Engineer: The target is a BrnT family toxin from Rhodobacterales, possibly just one domain of it, and the starting binder is a nanobody.
Target sequence: MRFSWDEAKREAVLAKHGIDFVDILPMFAGRLLVIPSHRDEPRWLAIGMVDGLEYAVVFTRRGDELRLISARRAKRNERRHYHAHEP
Starting nanobody: QVQLVESGGGLVQAGDSLRLACAASGITFSGAIMGWFRQAPGKEREYIARISRGGDDTYYADSVKGRYTISRDNAKNTAYLQMNSLKPEDTANYYCAALELRRPGGTTTVTIYWGQGTQVTVSS

Co-folded model of the target and the binder:
Amino acid sequence: MRFSWDEAKREAVLAKHGIDFVDILPMFAGRLLVIPSHRDEPRWLAIGMVDGLEYAVVFTRRGDELRLISARRAKRNERRHYHAHEP
Amino acid sequence: QVQLVESGGGLVQAGDSLRLACAASGITFSGAIMGWFRQAPGKEREYIARISRGGDDTYYADSVKGRYTISRDNAKNTAYLQMNSLKPEDTANYYCAALELRRPGGTTTVTIYWGQGTQVTVSS
């Protein structure tokens, strides 16, 4: 599994949300809820967990890699939706 | 070819300690962030620890903080997980991971490699 991001965007998200892209990569090794994030662009929203906390990550696919665009804590409705689809 | 081989697992009693090792080959180990995951039967994989390339920045999941210590020896291409005060809830298959970072220009790319896992079983 490969990931990429713009380094300036990583710094901005870290400053705004206190979330480092590197620290949330482990959520992609577990169960994800993936939904379309934008109708006009191939962007997706992944909901997953790291250390008992739910995160929401916007990404696009670039060949065999996932390009991270933004990250934040998951909202209440997103957390409910994520847990309603437990295997 | 990149290989990560975990060792040091086994059957222990509650309260015991174990030290896991992750030997890496086929990677520039000193340039990789190292991490540990675990997966208990019927549960999702849990991210439990991470150590920076130089060894001076660490992260621990709340479930193991204060009991587990991650370390690395870049001369031996090996990462370690010291597990103290083990509980039956720590029973899991433990995996190491290597995060290889590359920065062509203003873009960071991360490739994640996984080990095969080593079993830790903690009896009460």

Analyst: Every gain, loss or lack of change discussed here is a computer's estimate, as are the structures; none of it was measured.

Engineer: The first candidate carries Thr108Gln, in the middle of the long CDR3 loop. In the starting design, Thr108 makes a backbone hydrogen bond with the target's Trp5, packs against that same residue and hydrogen-bonds to the target's Glu7. Up, down, or flat: predicted binding after Thr108Gln?

Analyst: Down, and by a large margin in the predictions. The starting design remains the working design. The model doesn't place Gln108 reliably, so its new contacts can't be read. A likely reason is size: glutamine is longer than threonine and may not fit where threonine sat against Trp5.

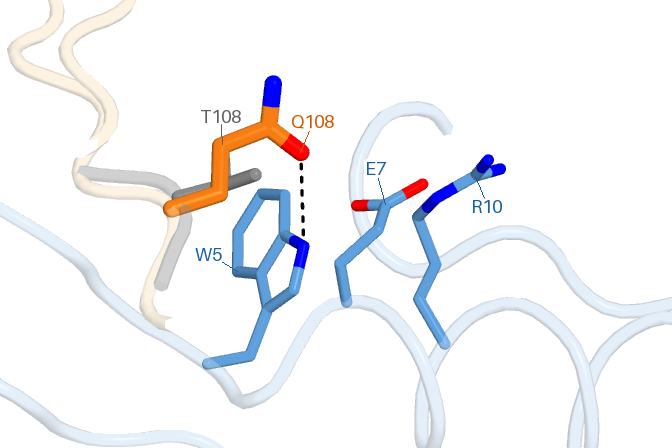
Close-up of Thr108Gln, with the old side chain in gray, the new one in orange and the target's Trp5, Glu7 and Arg10 in blue. The close-ups each come from a single predicted structure, whose polar contacts are dashed; some don't hold up in repeat predictions, and the text doesn't count them.

Engineer: One position earlier in CDR3, Thr107 makes only light contact with the target's Ser4, Trp5 and Arg67. The next candidate has Thr107Glu. Does it compromise recognition of the target?

Analyst: No, predicted recognition is unaffected, and the working design stays as it is. Glu107 forms a salt bridge with the target's Arg67, but it also comes near the target's Glu65, which is negative too. Attraction to one and repulsion from the other may roughly cancel.

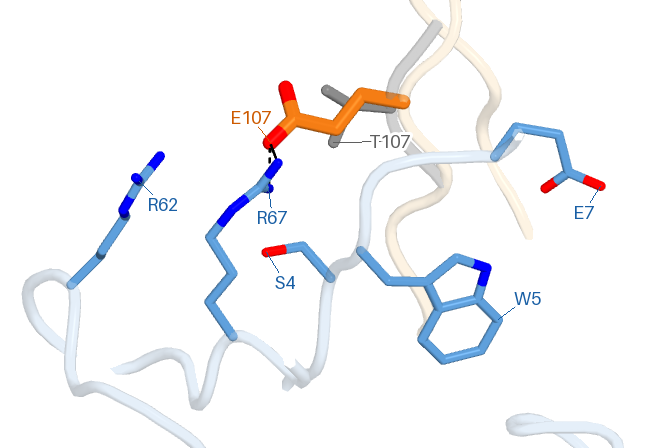
Close-up of Thr107Glu with the target's Ser4, Trp5, Glu7, Arg62 and Arg67.

Engineer: Now three mutations together: Tyr59Thr in CDR2, with Arg103Tyr and Thr108Ile in CDR3. Tyr59 packs on the target's Asp51 and hydrogen-bonds to it, Arg103 lies against the target's Glu7, and Thr108 has the contacts already described. I need a binder at least as good as the working design. Does this variant clear that bar?

Analyst: No, it is predicted to fall short, so the working design is kept. None of the three new side chains has a dependable position in the model. Isoleucine can't make the side-chain hydrogen bond that threonine offers Glu7, which may contribute, but the three mutations can't be separated here.

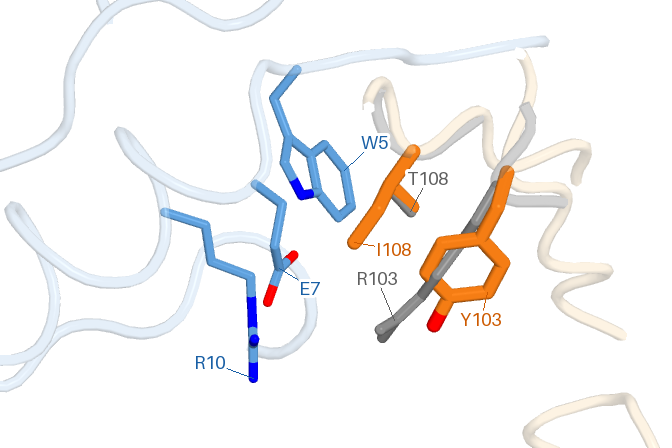
Close-up of Thr108Ile and Arg103Tyr with the target's Trp5, Glu7 and Arg10.

Engineer: The next candidate pairs Arg53Gln in CDR2 with Thr111Asp in CDR3. Arg53 has no lasting contact with the target, while Thr111 packs on the target's Arg2. Say whether the pair raises binding.

Analyst: It does, according to the predictions, and this variant becomes the working design. Asp111 still packs on Arg2 and now forms a salt bridge with it, while Gln53 touches nothing on the target. Opposite charges meeting at Arg2 are the likely reason, though this candidate alone can't rule out a share for Gln53.

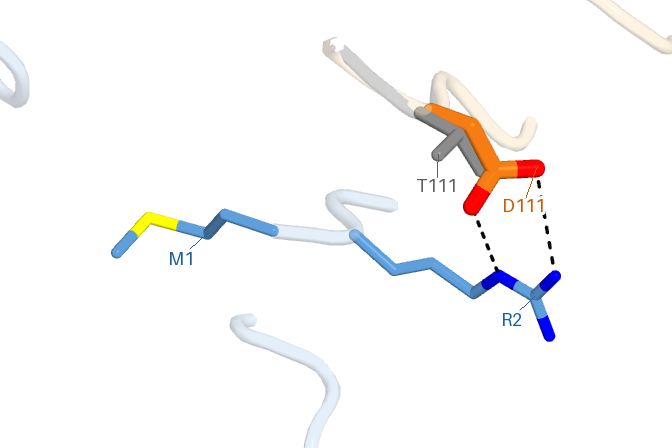
Close-up of Thr111Asp with the target's Met1 and Arg2.

Engineer: Next come Ile33Met in CDR1, plus Arg103Lys and Val110Ala in CDR3. Ile33 only grazes the target's Val22. Arg103 now sits near the target's Arg10, a like charge. Val110 makes a backbone hydrogen bond with the target's Phe3 and packs on Trp5 and Leu25. Up, down, or flat: predicted binding after these three?

Analyst: Down, so the working design is unchanged. Ala110 keeps the backbone bond and the packing on Trp5 but no longer reaches Leu25. Met33 and Lys103 make only slight contacts, with Val22 and Glu7. The smaller side chain at 110 fills less of the greasy surface, which may explain the drop, but the mutations came as a set.

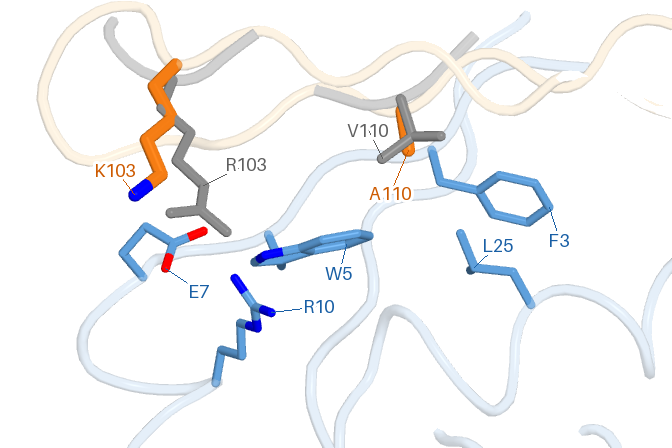
Close-up of Val110Ala and Arg103Lys with the target's Phe3, Trp5, Glu7, Arg10 and Leu25.

Engineer: A single mutation this time, Asp111Ser. In the working design, Asp111 packs on the target's Arg2 and forms a salt bridge with it. Does Asp111Ser compromise recognition of the target?

Analyst: Yes, predicted recognition is compromised, and Asp111 stays. Ser111 only brushes the target's Met1 and Arg2. Serine has no charge to offer Arg2, which is probably why it loses ground. Since Gln53 is present on both sides of this comparison, the result also supports Asp111 as a source of the earlier gain.

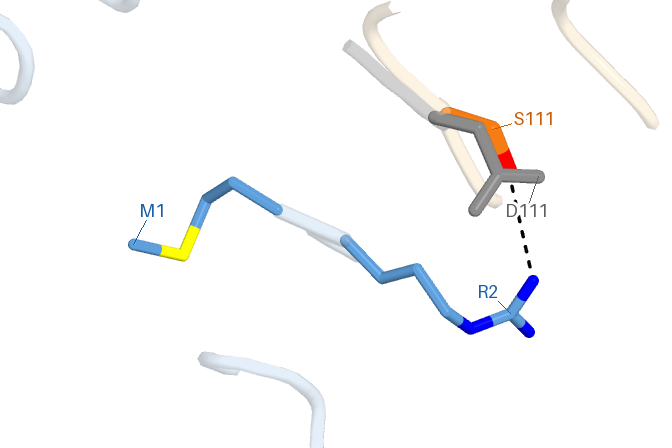
Close-up of Asp111Ser with the target's Met1 and Arg2.

Engineer: Three CDR3 mutations follow: Leu99Ile, Thr108Tyr and Val110Phe. Leu99 lightly touches the target's Leu25, Thr108 bonds with Trp5 and Glu7, and Val110 bonds with Phe3 while packing on Trp5 and Leu25. Does this variant clear the bar set by the working design?

Analyst: No, it is predicted to fall far short, and the working design carries on. The model gives no reliable placement for any of the three. Two of the new side chains are bulky aromatics, so crowding is a reasonable guess, but the set doesn't show which one does the damage.

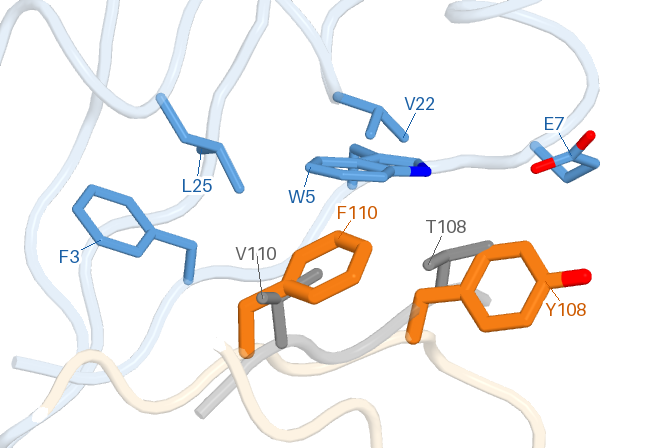
Close-up of Val110Phe and Thr108Tyr with the target's Phe3, Trp5, Glu7, Val22 and Leu25.

Engineer: Here are Gln53Glu and Asp111Thr. Gln53 has no steady partner on the target; Asp111 holds Arg2 by packing and a salt bridge. Say whether this pair raises binding.

Analyst: It doesn't; the predictions have it lowering binding, and the working design stands. Thr111 packs on Arg2 and hydrogen-bonds to it, while Glu53 still meets nothing. A neutral hydrogen bond seems a poorer match for Arg2 than a full negative charge, in line with the serine result, though Glu53 may also play a part.

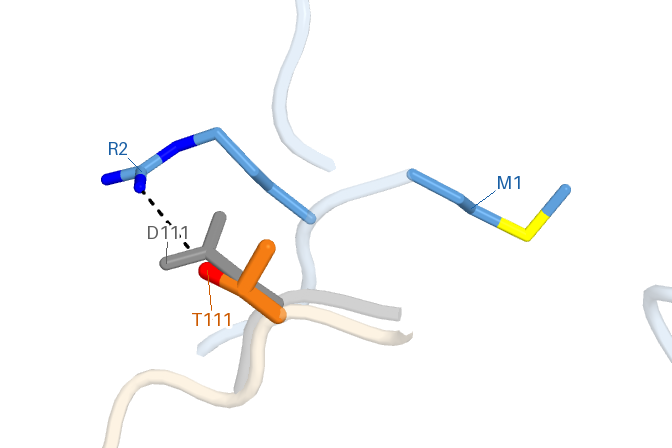
Close-up of Asp111Thr with the target's Met1 and Arg2.

Engineer: Pro104Ser is next, in CDR3. Pro104 has no steady contact with the target. Up, down, or flat: predicted binding after Pro104Ser?

Analyst: Up, and by a large margin in the predictions, so Ser104 enters the working design. Ser104 doesn't touch the target either, so the contacts don't explain the gain. Proline's ring restricts the backbone and serine has no such ring, so an effect on the shape of the loop is possible, but that is only an inference.

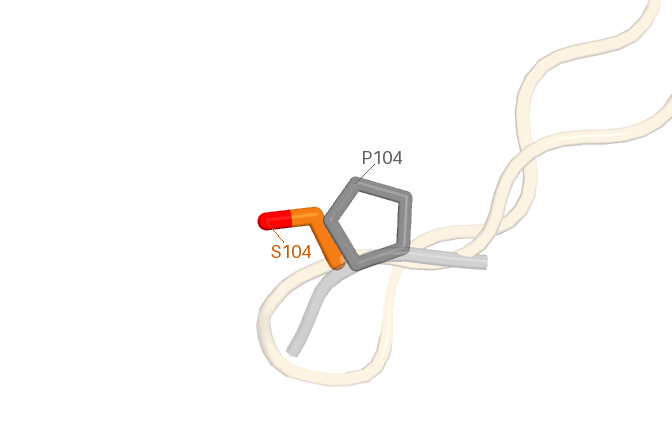
Close-up of Pro104Ser, with no target residue near enough to be drawn.

Engineer: Arg103Lys returns, now alone. In the working design, Arg103 packs on the target's Glu7. Does Arg103Lys compromise recognition of the target?

Analyst: No, predicted recognition is unaffected, and the working design keeps Arg103. Lys103 makes a fainter contact with Glu7. Both side chains are positive, which suits a negative neighbor and may be why the swap costs nothing.

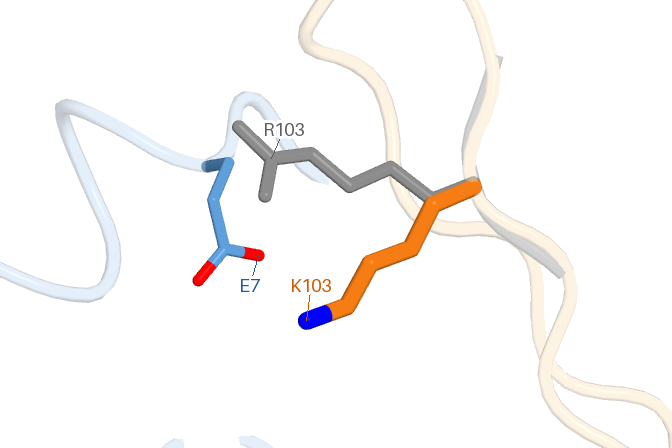
Close-up of Arg103Lys with the target's Glu7.

Engineer: Another CDR3 set: Leu99Phe, Gly106Ser and Asp111Ile. Leu99 grazes the target's Val22 and Leu25, Gly106 makes a backbone hydrogen bond with Glu7, and Asp111 has its salt bridge with Arg2. Does this variant clear the bar?

Analyst: No, it is predicted to fall short, leaving the working design as it was. Phe99 packs on Leu25, and Ser106 adds a hydrogen bond to the target's Asp6 while keeping the one with Glu7. Ile111 still packs on Arg2 but has no charge to pair with it. That loss fits the serine and threonine results, though the three mutations aren't separated.

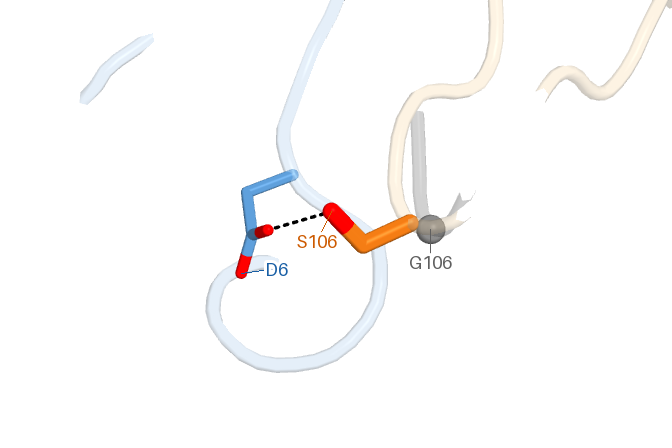
Close-up of Gly106Ser with the target's Asp6.

Engineer: Now Gly54Ser and Asp57Ser in CDR2, with Arg103Lys in CDR3. Neither CDR2 residue has a steady contact with the target; Arg103 packs on Glu7. Say whether the trio raises binding.

Analyst: It doesn't; predicted binding is flat, and the working design doesn't change. The two new serines meet nothing on the target, and Lys103 again touches Glu7 only lightly. With so little altered at the interface, a flat result is unsurprising.

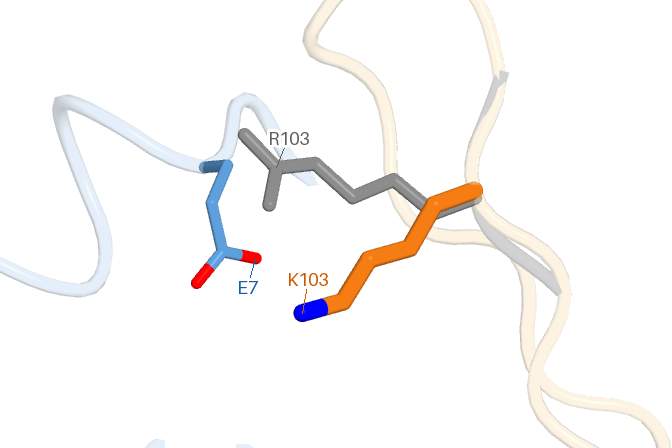
Close-up of Arg103Lys, from the variant with Gly54Ser and Asp57Ser, with the target's Glu7.

Engineer: A related trio: Ser30Thr in CDR1, Asp57Ser in CDR2 and Arg103Lys in CDR3. Ser30 and Asp57 lack steady target contacts, and Arg103 packs on Glu7. Up, down, or flat: predicted binding?

Analyst: Flat, so the working design is retained. Thr30 and Ser57 remain clear of the target, and Lys103 keeps its slight contact with Glu7. As before, the positive charge near Glu7 is preserved.

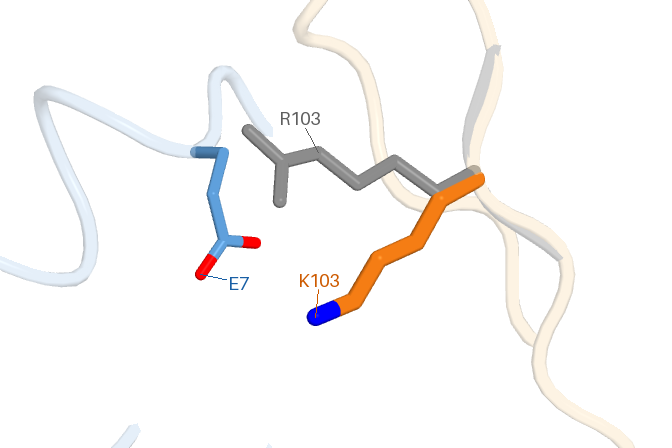
Close-up of Arg103Lys, from the variant with Ser30Thr and Asp57Ser, with the target's Glu7.

Engineer: Next are Ser30Thr and Gly31Asn in CDR1, with Asp57Ser in CDR2. None of the three original residues has a steady contact with the target. Does this set compromise recognition?

Analyst: No, predicted recognition improves, and all three mutations join the working design. None of the new side chains reaches the target, and a backbone hydrogen bond from the binder's Asp62 to the target's Asp51 disappears, so the contacts don't explain the gain. Ser30Thr and Asp57Ser were flat alongside Arg103Lys, which points toward Gly31Asn, but no variant tests it alone.

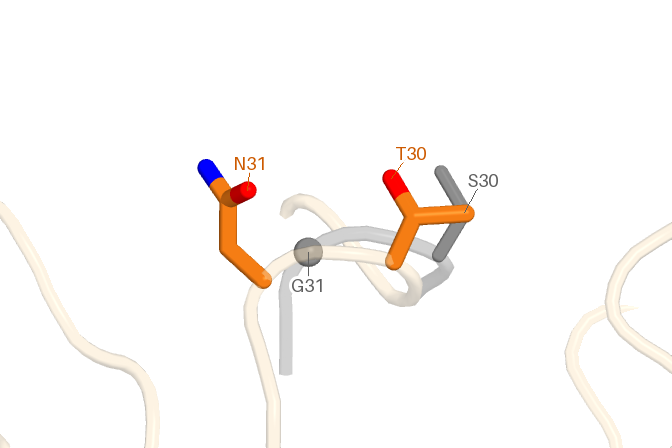
Close-up of Ser30Thr and Gly31Asn, with no target residue near enough to be drawn.

Engineer: Gly54Ser comes back, paired with Ile112Phe near the end of CDR3. Gly54 touches nothing steadily. Ile112 makes a backbone hydrogen bond with the target's Met1 and packs on Phe3 and Leu25. Does this variant clear the bar?

Analyst: Yes, and it is predicted to surpass the working design, which it replaces. Phe112 keeps the bond with Met1 and packs on Met1, Phe3, Pro26 and Ala29. Its larger aromatic surface probably covers more of this greasy patch. Ser54 still has no partner and was part of a flat set earlier, so Phe112 is the likelier source, though not an isolated one.

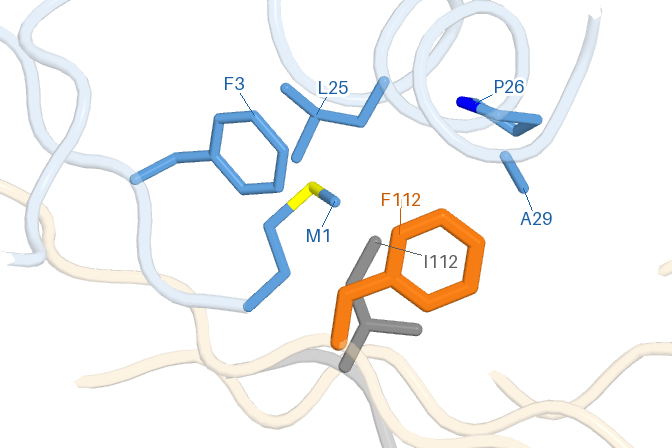
Close-up of Ile112Phe with the target's Met1, Phe3, Leu25, Pro26 and Ala29.

Engineer: Then Gly106Arg, alone. Gly106 makes a backbone hydrogen bond with the target's Glu7. Say whether Gly106Arg raises binding.

Analyst: It doesn't; predicted binding is flat, and Gly106 is kept. Arg106 retains the backbone bond and adds a salt bridge with Asp6. The cost of holding a long, flexible side chain in place may offset that attraction.

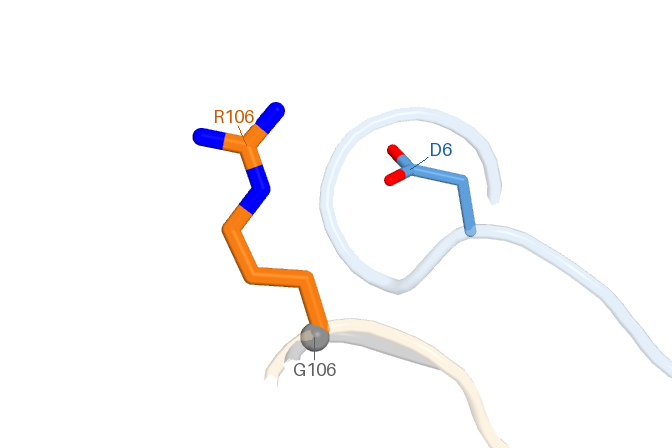
Close-up of Gly106Arg with the target's Asp6.

Engineer: Which design finishes best?

Analyst: The one with Ser30Thr, Gly31Asn, Arg53Gln, Gly54Ser, Asp57Ser, Pro104Ser, Thr111Asp and Ile112Phe. It is predicted to bind far better than the starting nanobody.
Final design: QVQLVESGGGLVQAGDSLRLACAASGITFTNAIMGWFRQAPGKEREYIARISQSGDSTYYADSVKGRYTISRDNAKNTAYLQMNSLKPEDTANYYCAALELRRSGGTTTVDFYWGQGTQVTVSS

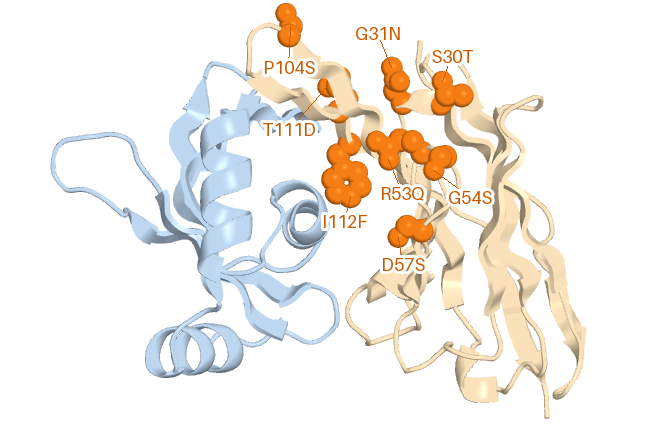
The whole final complex, with the target in pale blue, the binder in pale orange and the side chains that differ from the start as orange spheres.

Engineer: So what does this target want from a binder?

Analyst: The predictions favor a CDR3 that runs along the target's first strand. Backbone hydrogen bonds from binder positions 106, 108, 110 and 112 pair with the target's Glu7, Trp5, Phe3 and Met1, and the side chains between and around them tune the fit.

Position 108 favors threonine, compact and able to hydrogen-bond. Glutamine alone was predicted to be far worse, and isoleucine and tyrosine appeared only in losing sets. Position 110 seems to suit valine, since alanine and phenylalanine also sat in losing sets, but neither was tested alone. Position 111 wants a negative charge for Arg2: serine alone lost ground, and threonine and isoleucine did so in company. Position 112 appears to reward a large aromatic against Met1, Phe3, Pro26 and Ala29. Position 103 accepts either arginine or lysine beside Glu7.

Outside CDR3, Phe37 and Tyr47 pack on Pro26, Glu44 pairs with Arg31, and Arg50 pairs with Asp51. None of these four was varied, so keeping them is the cautious choice.

What to avoid is replacing Thr108, leaving Arg2 without a negative partner, or assuming that an added salt bridge must help; those at 107 and 106 were predicted to change nothing. Nor should residues away from the target be ignored: Pro104Ser brought a large predicted gain without touching it.